# Covering a Charged, Greasy Helical Surface with a Nanobody

How can a binder cover a surface that is greasy and charged at once? The target is a coiled coil domain-containing protein from Flavobacteriales. At the site studied here, its Ile23, Leu24, Leu39 and Phe90 offer hydrophobic surface, while Lys19, Lys27 and Lys42 sit among Glu20, Glu22, Asp34 and Glu38. Greasy side chains can bury the first group, but the second needs partners of suitable charge or polarity.

The binder is a nanobody, a single antibody domain with three variable loops, CDR1 to CDR3. Residue numbers simply count along each chain shown. Every effect on binding described here comes from a computed rating of the interface, not an experiment, and the structures are models too.

Target sequence: MDTNELKQKFQEQIENTKKELEILKGKAEELSGDAKAELEEKSKLLEEKLEEAEGKWDEIKDLAEDKLDDLKSDLSEFWDSAKSKLDDLF

Starting nanobody, the first reference: EVQLQASGGGLVQAGGSLRLSCAASRSISSLLVMGWYRQAPGKQRELVASILSSGLTIYPDSVKGRFAISRDNAENTVYLQMNSLKPEDTAVYYCNTVDTTGREFWGQGTQVTVSS

Predicted complex (target, then binder):
């Protein structure tokens, strides 16, 4: 995977996460009780991960190719960890 | 425009199971969310289950642990497995979807009747 593909994948993951967060917030308004509280908590966790991802994007968006190669595994682990934690909560 | 076809309803004894199907007229991979709502006579329509394109699922307290939503992208179909059915689950069940522009589409209802 070259550096342009890495950047594109990261941006796609951010955009998909934003869409998912909007859906979760809307569904929380249709719920009540424990289900609503759980969904609001999971939405907050996803929002925090989205903020972290956006911060990481700001750090990497203008980096040269050799510096991005050094970060590939860290970026992949970041998204794998976020997805695994969200799957455990649902 | 998305057309949805719901099926699988029927009469079942309390404690029994049913599986509802919702077939879409286009690829469900282009839809943000698919789900099921139900409406009993004289009551407001309520959310029963949703599944996001990522595979995340959402359930209200009233059905959590008893109902399971799933999807089959190859068949463009979403399923609702309903277990441990109770008389209060009696309702018309509707599937719906929201596309990437935020438009909602609804299927025709399928009747589920749970006898004691």
């Amino acid at each position: 995977m070259d550096t342009n593909e890495l950047k594109q994948k990261f941006q796609e993951q951010i955009e998909n996460t934003k869409k998912e967060l909007e859906i979760l917030k809307g569904k929380a308004e249709e719920l009540s009780g424990d289900a609503k509280a759980e969904l609001e908590e999971k939405s907050k966790l996803l929002e925090e991960k989205l903020e972290e991802a956006e911060g990481k994007w700001d750090e990497i968006k203008d980096l040269a190719e050799d510096k991005l190669d050094d970060l590939k595994s860290d970026l992949s682990e970041f998204w794998d960890s976020a997805k695994s934690k969200l799957d455990d909560l649902f | 425009e998305v057309q949805l076809q719901a099926s699988g309803g029927g009469l079942v004894q309390a404690g029994g199971s049913l599986r509802l199907s919702c077939a879409a007229s286009r690829s469900i991979s282009s839809l943000l969310v698919m789900g099921w709502y139900r409406q009993a006579p004289g009551k407001q329509r309520e959310l029963v289950a949703s599944i996001l394109s990522s595979g995340l699922t959402i359930y209200p307290d009233s059905v959590k642990g008893r109902f399971a939503i799933s999807r089959d992208n190859a068949e463009n179909t979403v399923y609702l497995q309903m277990n441990s059915l109770k008389p209060e689950d009696t309702a018309v069940y509707y599937c719906n979807t929201v596309d990437t522009t935020g438009r909602e589409f609804w299927g025709q209802g399928t009747q589920v009747t749970v006898s004691s």

In the starting model, the binder's Leu32 and Val33 (CDR1) cover the target's Ile23. In CDR2, Leu52 lies on Glu20 and Leu24, Leu56 on Phe90, and Ile58 on Lys27 and Leu39. The framework adds hydrogen bonds from Tyr37 to Lys27 and Glu30, and a salt bridge from Lys64 to Glu38.

## CDR1 and CDR2 over Ile23, Leu39 and Phe90

What happens when four mutations arrive together: leucine 32 to aspartate, serine 50 to asparagine, leucine 56 to phenylalanine and isoleucine 58 to leucine? The mutant comes out far behind in the prediction, so the reference stays. In the reference, Leu32 covers Lys19 and Ile23, Leu56 meets Phe90, and Ser50 only grazes Lys27. The mutant has no reliable modelled placement, so its contacts cannot show which change matters.

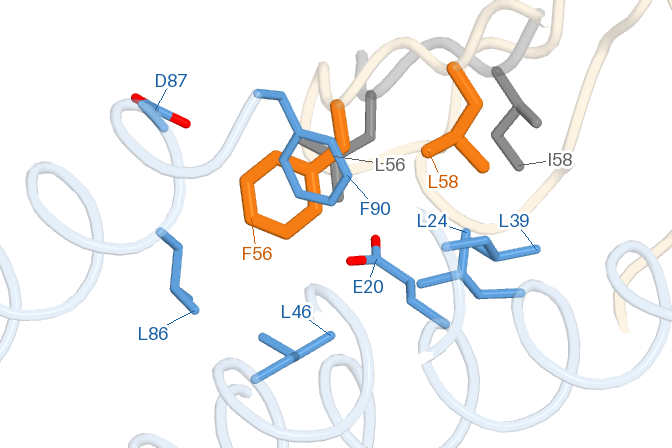
Leucine 56 to phenylalanine and isoleucine 58 to leucine, with the old side chains gray, the new ones orange, and target residues including Leu24, Leu39 and Phe90 blue. Throughout, dashed lines are the polar contacts of just the one model drawn; the discussion ignores those that don't recur across predictions.

Does the binder fare differently with only two mutations, leucine 32 to aspartate and leucine 56 to tyrosine? It comes out ahead in the prediction and becomes the reference. Asp32 makes only light contact with Lys19 and Ile23, but Tyr56 reaches Leu24, Leu39, Lys42 and Phe90, where Leu56 met Phe90 alone. Ser50 also gains a hydrogen bond to Lys27. Tyrosine's larger aromatic side chain probably helps it cover this mixed patch, though the two mutations are not separated.

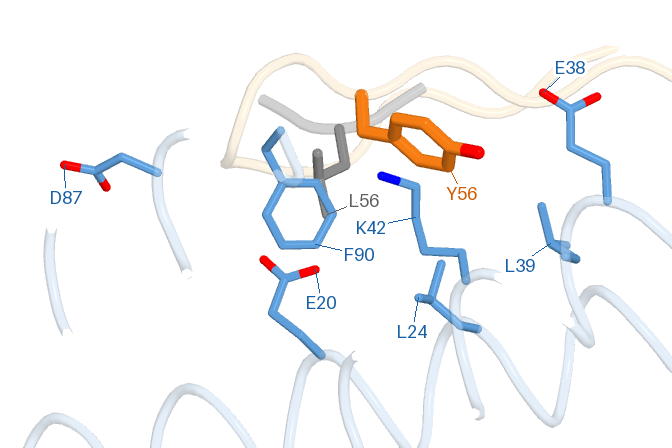
Leucine 56 to tyrosine, beside the target's Leu24, Leu39, Lys42 and Phe90.

Is tyrosine's hydroxyl dispensable? Take tyrosine 56 to phenylalanine, with isoleucine 58 to leucine. This mutant comes out far behind in the prediction, and the reference holds. Phenylalanine keeps the ring but loses the polar group, while leucine 58 is as greasy as the isoleucine that lies on Lys27 and Leu39. Without a dependable pose, neither change can be singled out.

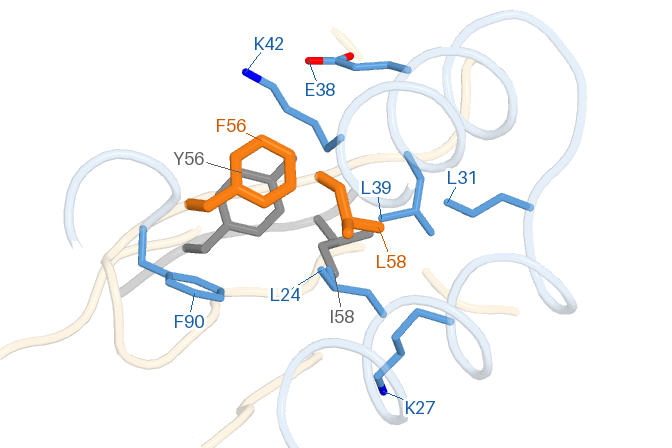
Tyrosine 56 to phenylalanine and isoleucine 58 to leucine, near the target's Lys27, Leu39, Lys42 and Phe90.

What if tyrosine 56 goes to leucine, isoleucine 58 to tryptophan, tyrosine 59 to arginine and threonine 100 to valine? The result is far behind in the prediction, and the reference is kept. Position 56 loses its aromatic ring, and position 58 must house a much bulkier one. Tyr59 had only light contact with Leu31 and Ala35, as did Thr100 with Lys19. Size at 58 may be a problem, but four simultaneous changes leave that open.

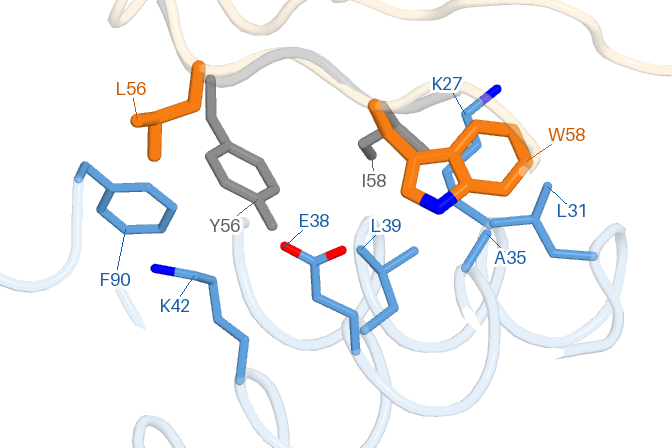
Tyrosine 56 to leucine and isoleucine 58 to tryptophan, laid onto the earlier design's pose near the target's Lys27, Leu39 and Phe90.

Can an acid at 56 exploit nearby Lys42? The test is tyrosine 56 to glutamate with leucine 52 to valine. It comes out far behind in the prediction, leaving the reference in place. There, Leu52 covers Glu20 and Ile23, and Tyr56 spans two leucines, Lys42 and Phe90. Glutamate could suit the lysine, but its charge is likely a poor match for the greasy neighbors; valine is also smaller than leucine.

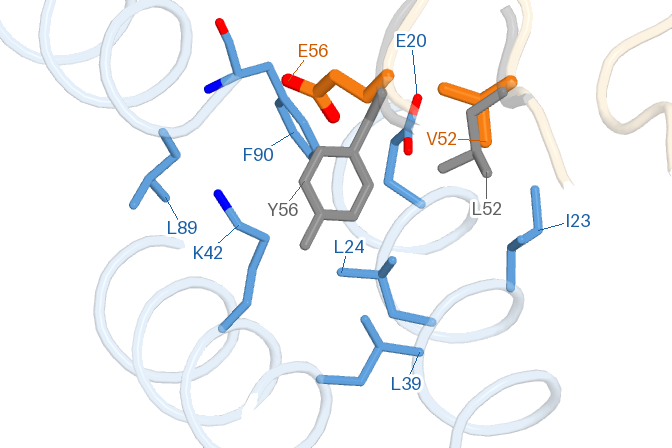
Tyrosine 56 to glutamate and leucine 52 to valine, laid onto the earlier design's pose near the target's Glu20, Ile23, Leu39 and Phe90.

## CDR2 between Glu20 and Phe90

Can one side chain serve both an acid and an aromatic ring? Consider serine 54 to histidine, accompanied by aspartate 99 to threonine. The pair comes out ahead in the prediction and is carried forward as the reference. Ser54 had only slight contact with Glu20 and Phe90; His54 hydrogen-bonds to Glu20 and covers both residues. Histidine is both polar and aromatic, which plausibly suits this pairing. Residue 99 has no steady target contact before or after, so its share is unclear.

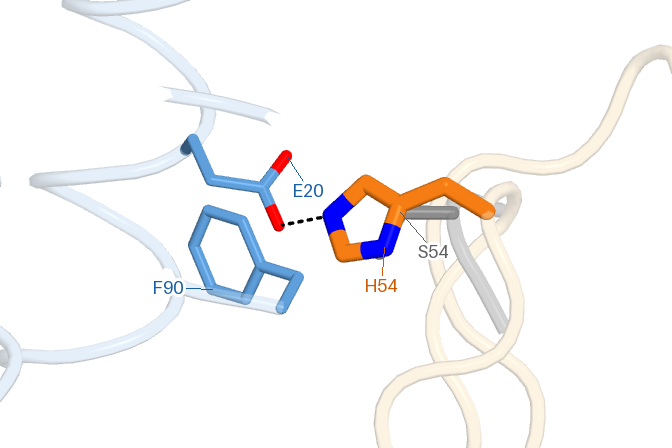
Serine 54 to histidine, beside the target's Glu20 and Phe90.

Would leucine 52 to histidine, joined by isoleucine 58 to methionine, extend that polar character? The mutant comes out far behind in the prediction, and the reference stays. Leu52 rests on Glu20 and Ile23, while Ile58 rests on Lys27 and Leu39. Histidine may pair with the acid but is less suited than leucine to the hydrophobic part; methionine at 58 remains greasy. The model offers no firm pose to apportion the loss.

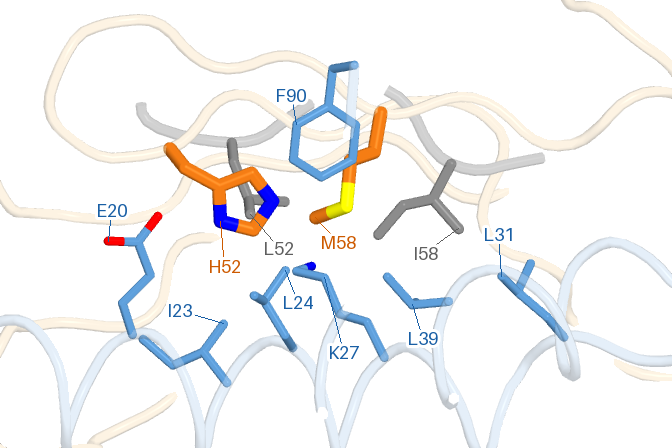
Isoleucine 58 to methionine and leucine 52 to histidine, near the target's Glu20, Ile23, Lys27 and Leu39.

How does a shorter acid fare in tyrosine 56 to aspartate, paired with isoleucine 58 to valine? Again the mutant comes out far behind in the prediction, with no change of reference. Aspartate gives up the aromatic surface facing Leu24, Leu39 and Phe90, and its charge probably fits them poorly despite nearby Lys42. Valine is a smaller greasy replacement for Ile58, but its separate effect is unknown.

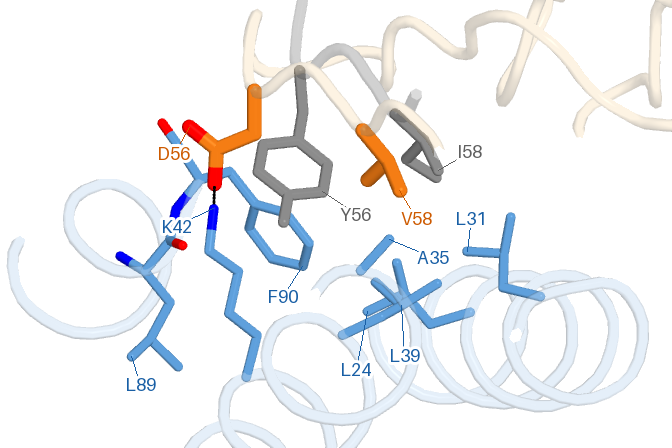
Tyrosine 56 to aspartate and isoleucine 58 to valine, near the target's Leu24, Leu39, Lys42 and Phe90.

## CDR3 and CDR1 beside Lys19 and Ile23

Can CDR3 do more if threonine 100 goes to serine and glycine 102 to leucine? The mutant comes out level in the prediction, so the reference is retained. Ser100 gains a hydrogen bond from its backbone to Lys19, and Leu102 covers Glu22 and Ile23, where Gly102 had no steady contact. Leu52, however, loses its contact with Ile23. That exchange may help explain the balance.

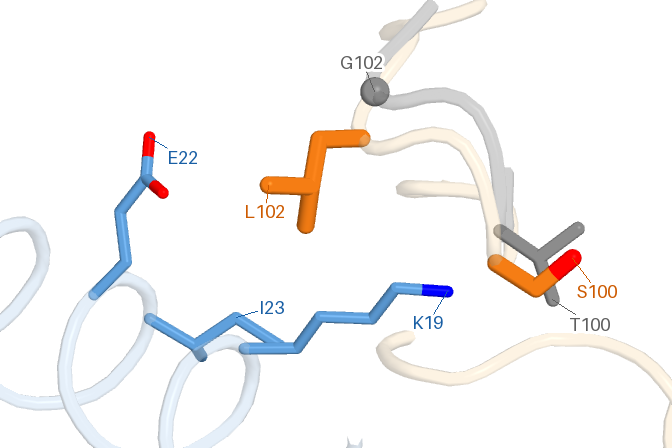
Glycine 102 to leucine and threonine 100 to serine, beside the target's Lys19, Glu22 and Ile23.

What do aspartate 32 to tyrosine, isoleucine 58 to leucine, tyrosine 59 to phenylalanine and threonine 100 to asparagine do together? They come out far behind in the prediction, and the reference remains. Yet Tyr32 now covers Ile23, Leu58 keeps contact with Lys27 and Leu39, and residues 59 and 100 touch as lightly as before. Leu52 loses Ile23, but the contacts do not explain so large a drop.

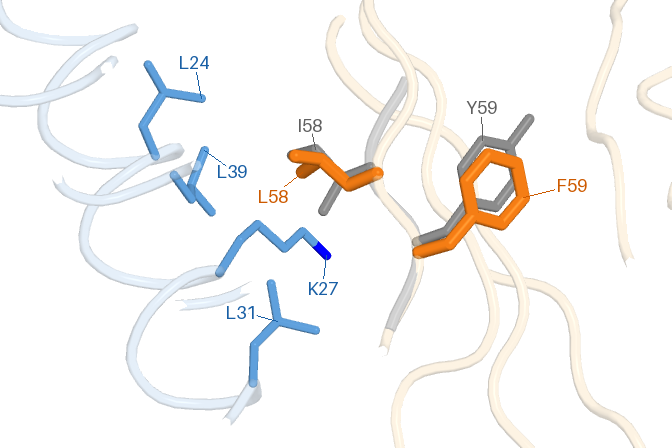
Isoleucine 58 to leucine and tyrosine 59 to phenylalanine, near the target's Lys27, Leu31 and Leu39.

Can CDR2 tolerate serine 50 to glycine, leucine 52 to arginine, tyrosine 56 to serine and isoleucine 58 to leucine at once? It comes out far behind in the prediction; the reference is unchanged. Glycine has no side chain to replace Ser50's hydrogen bond to Lys27, and serine cannot match Tyr56's aromatic surface. Arginine might attract Glu20 but suits Ile23 less well. These losses are plausible causes, not separable ones.

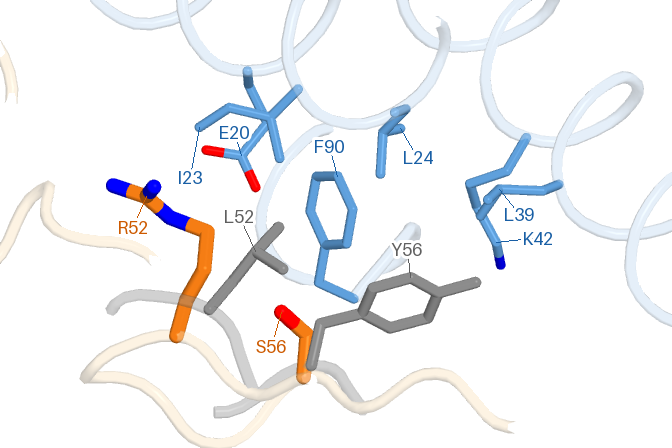
Leucine 52 to arginine and tyrosine 56 to serine, laid onto the earlier design's pose near the target's Glu20, Ile23, Leu39 and Phe90.

What if the serine 100 and leucine 102 mutations return, now with aspartate 32 to methionine and tyrosine 59 to phenylalanine? This mutant comes out ahead in the prediction, and all four changes enter the reference. Met32 covers Lys19, Glu20 and Ile23, where Asp32 barely reached; Leu102 covers Lys19 and Ile23, and Val98 joins on Ile23. Ser100 again offers its backbone hydrogen bond to Lys19. Since serine 100 and leucine 102 alone were level, the advantage appears only with methionine 32 and phenylalanine 59 added. Met32's greasy contact is the likelier source, as residue 59 still touches only lightly.

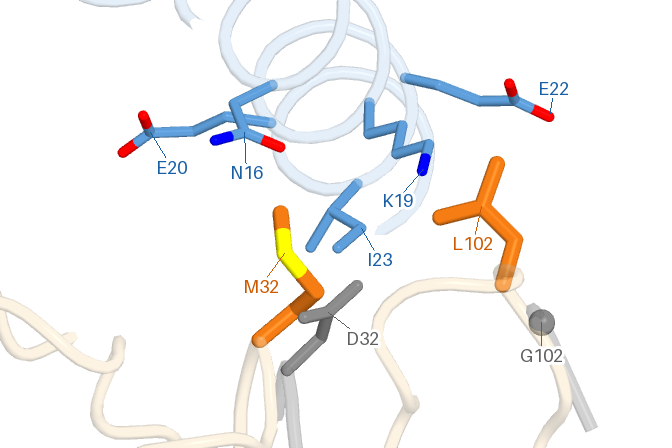
Aspartate 32 to methionine and glycine 102 to leucine, near the target's Lys19, Glu20, Glu22 and Ile23.

Could positive charge serve here instead, through methionine 32 to arginine and serine 100 to arginine, alongside phenylalanine 59 to threonine and leucine 102 to isoleucine? The mutant comes out far behind in the prediction, and the reference survives. Both arginines would replace residues that contact Lys19, so repulsion between like charges is a reasonable suspect. Isoleucine 102 stays hydrophobic, but no trustworthy pose reveals its effect.

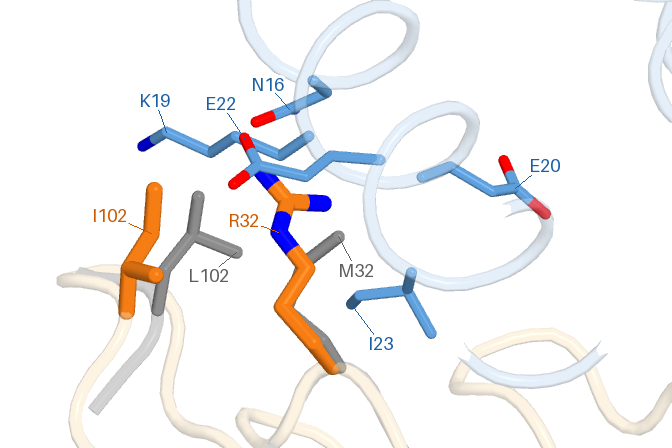
Methionine 32 to arginine and leucine 102 to isoleucine, laid onto the earlier design's pose near the target's Lys19, Glu20, Glu22 and Ile23.

## CDR3 and CDR2 from Glu22 to Phe90

Is a new salt bridge worth a lost greasy contact? Try leucine 102 to arginine with serine 50 to glutamine. The mutant comes out far behind in the prediction, so the reference is kept. Arg102 does pair with Glu22, and Gln50 keeps the hydrogen bond to Lys27 while covering it more fully. But residue 102 leaves Ile23, Val98 also loses Ile23, and Ser100 loses its backbone hydrogen bond to Lys19. The salt bridge probably does not repay those losses.

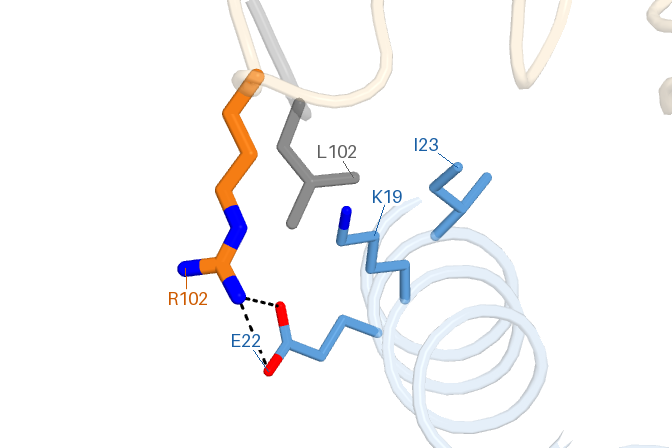
Leucine 102 to arginine, beside the target's Lys19, Glu22 and Ile23.

How does CDR3 respond to asparagine 96 to lysine and serine 100 to aspartate? It comes out far behind in the prediction, and the reference stands. Asn96 only grazes Lys27, so a lysine there may bring unwelcome like charge. Aspartate might seem suited to Lys19, yet whether it disturbs Ser100's backbone hydrogen bond cannot be read from an uncertain pose.

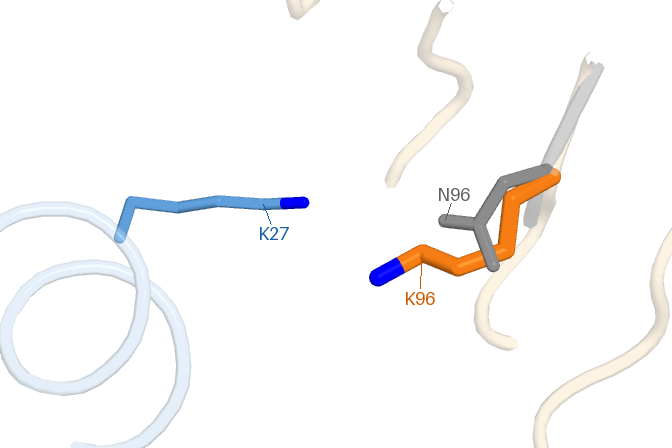
Asparagine 96 to lysine, laid onto the earlier design's pose near the target's Lys27.

Does His54 need its polar side, or will a plain ring do? The mutant carries histidine 54 to phenylalanine and valine 33 to methionine. It comes out behind in the prediction, and the reference is not replaced. Phe54 covers Glu20 and Phe90 but cannot keep the side chain's hydrogen bond to Glu20. Met33 adds Lys27 to its contact with Ile23, while Ser50 loses its hydrogen bond to Lys27. Lost polar pairing probably contributes.

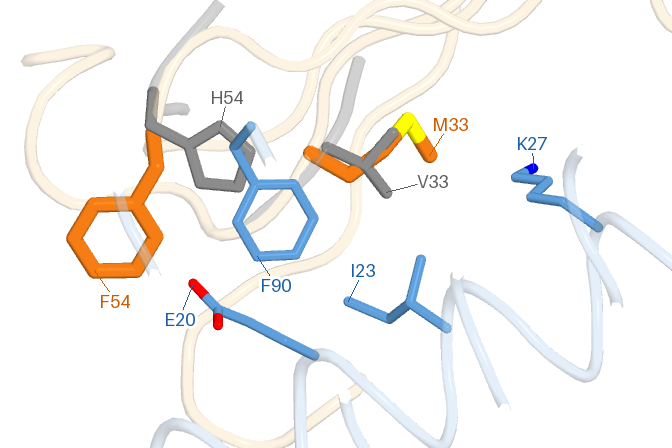
Histidine 54 to phenylalanine and valine 33 to methionine, near the target's Glu20, Ile23, Lys27 and Phe90.

And if the polar side stays but the ring goes, through histidine 54 to serine, with leucine 31 to phenylalanine? This too comes out behind in the prediction, leaving the reference as it was. Ser54 still hydrogen-bonds to Glu20 but no longer covers Phe90. Residue 31 has no steady target contact in either form. Ser50 also loses Lys27, and Val98 and Leu102 lose Ile23, so the smaller side chain at 54 is at most part of the explanation.

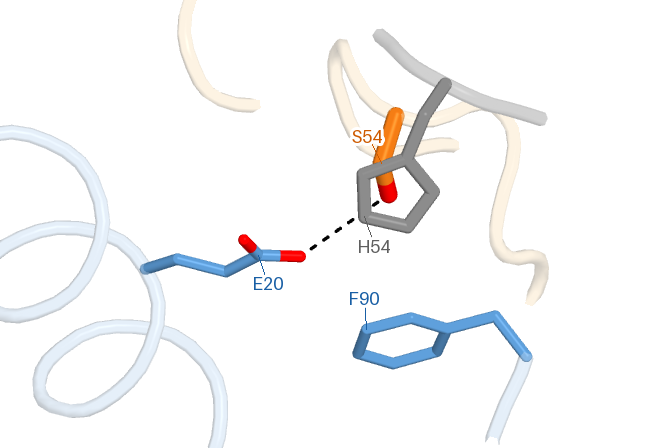
Histidine 54 to serine, beside the target's Glu20 and Phe90.

The reference that remains is the best design overall, predicted to be far ahead of the starting nanobody. It carries methionine 32, histidine 54, tyrosine 56, phenylalanine 59, threonine 99, serine 100 and leucine 102.

Final nanobody: EVQLQASGGGLVQAGGSLRLSCAASRSISSLMVMGWYRQAPGKQRELVASILSHGYTIFPDSVKGRFAISRDNAENTVYLQMNSLKPEDTAVYYCNTVTSTLREFWGQGTQVTVSS

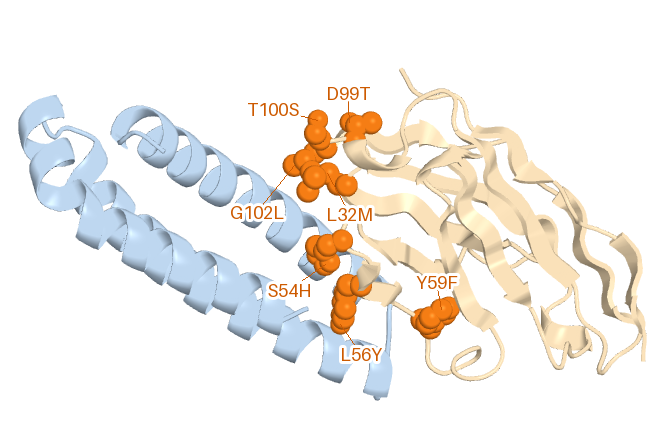
The whole final complex, with the target pale blue, the binder pale orange, and side chains that differ from the start shown as orange spheres.

## What this target wants from a binder

Around the target's Ile23, the predictions favor greasy side chains: methionine at binder position 32, valine at 33 and 98, and leucine at 102. Leucine 102 is level without methionine 32 and phenylalanine 59, so it is best seen as part of a group. Arginine at 32 or 102 falls far behind, always alongside other mutations; near Lys19, added positive charge is a risk.

Across Glu20 and Phe90, position 54 favors a side chain that is both polar and aromatic. Histidine fares better than serine or phenylalanine, though each comparison includes a second change. At 56, tyrosine is favored for spanning Leu39, Lys42 and Phe90; phenylalanine, leucine, serine and both acids all fall far behind in combinations.

Leucine 52 and isoleucine 58 are best left alone. Every mutant altering either falls far behind, but none tests one by itself, and leucine 58 can retain its predecessor's contacts. Serine 50 is also worth keeping for its hydrogen bond to Lys27, with similar doubt.

In the framework, Tyr37, Asp61 and Lys64 supply polar contacts to Lys27 and Glu30, to the backbone of Asp34 and Ala35, and to Glu38, respectively. They are never varied, so their importance is inferred from the model alone. Overall, the predictions favor greasy cover over Ile23 and Leu39, mixed polar and aromatic side chains near Phe90, and caution about trading greasy contact for a single new charge pair.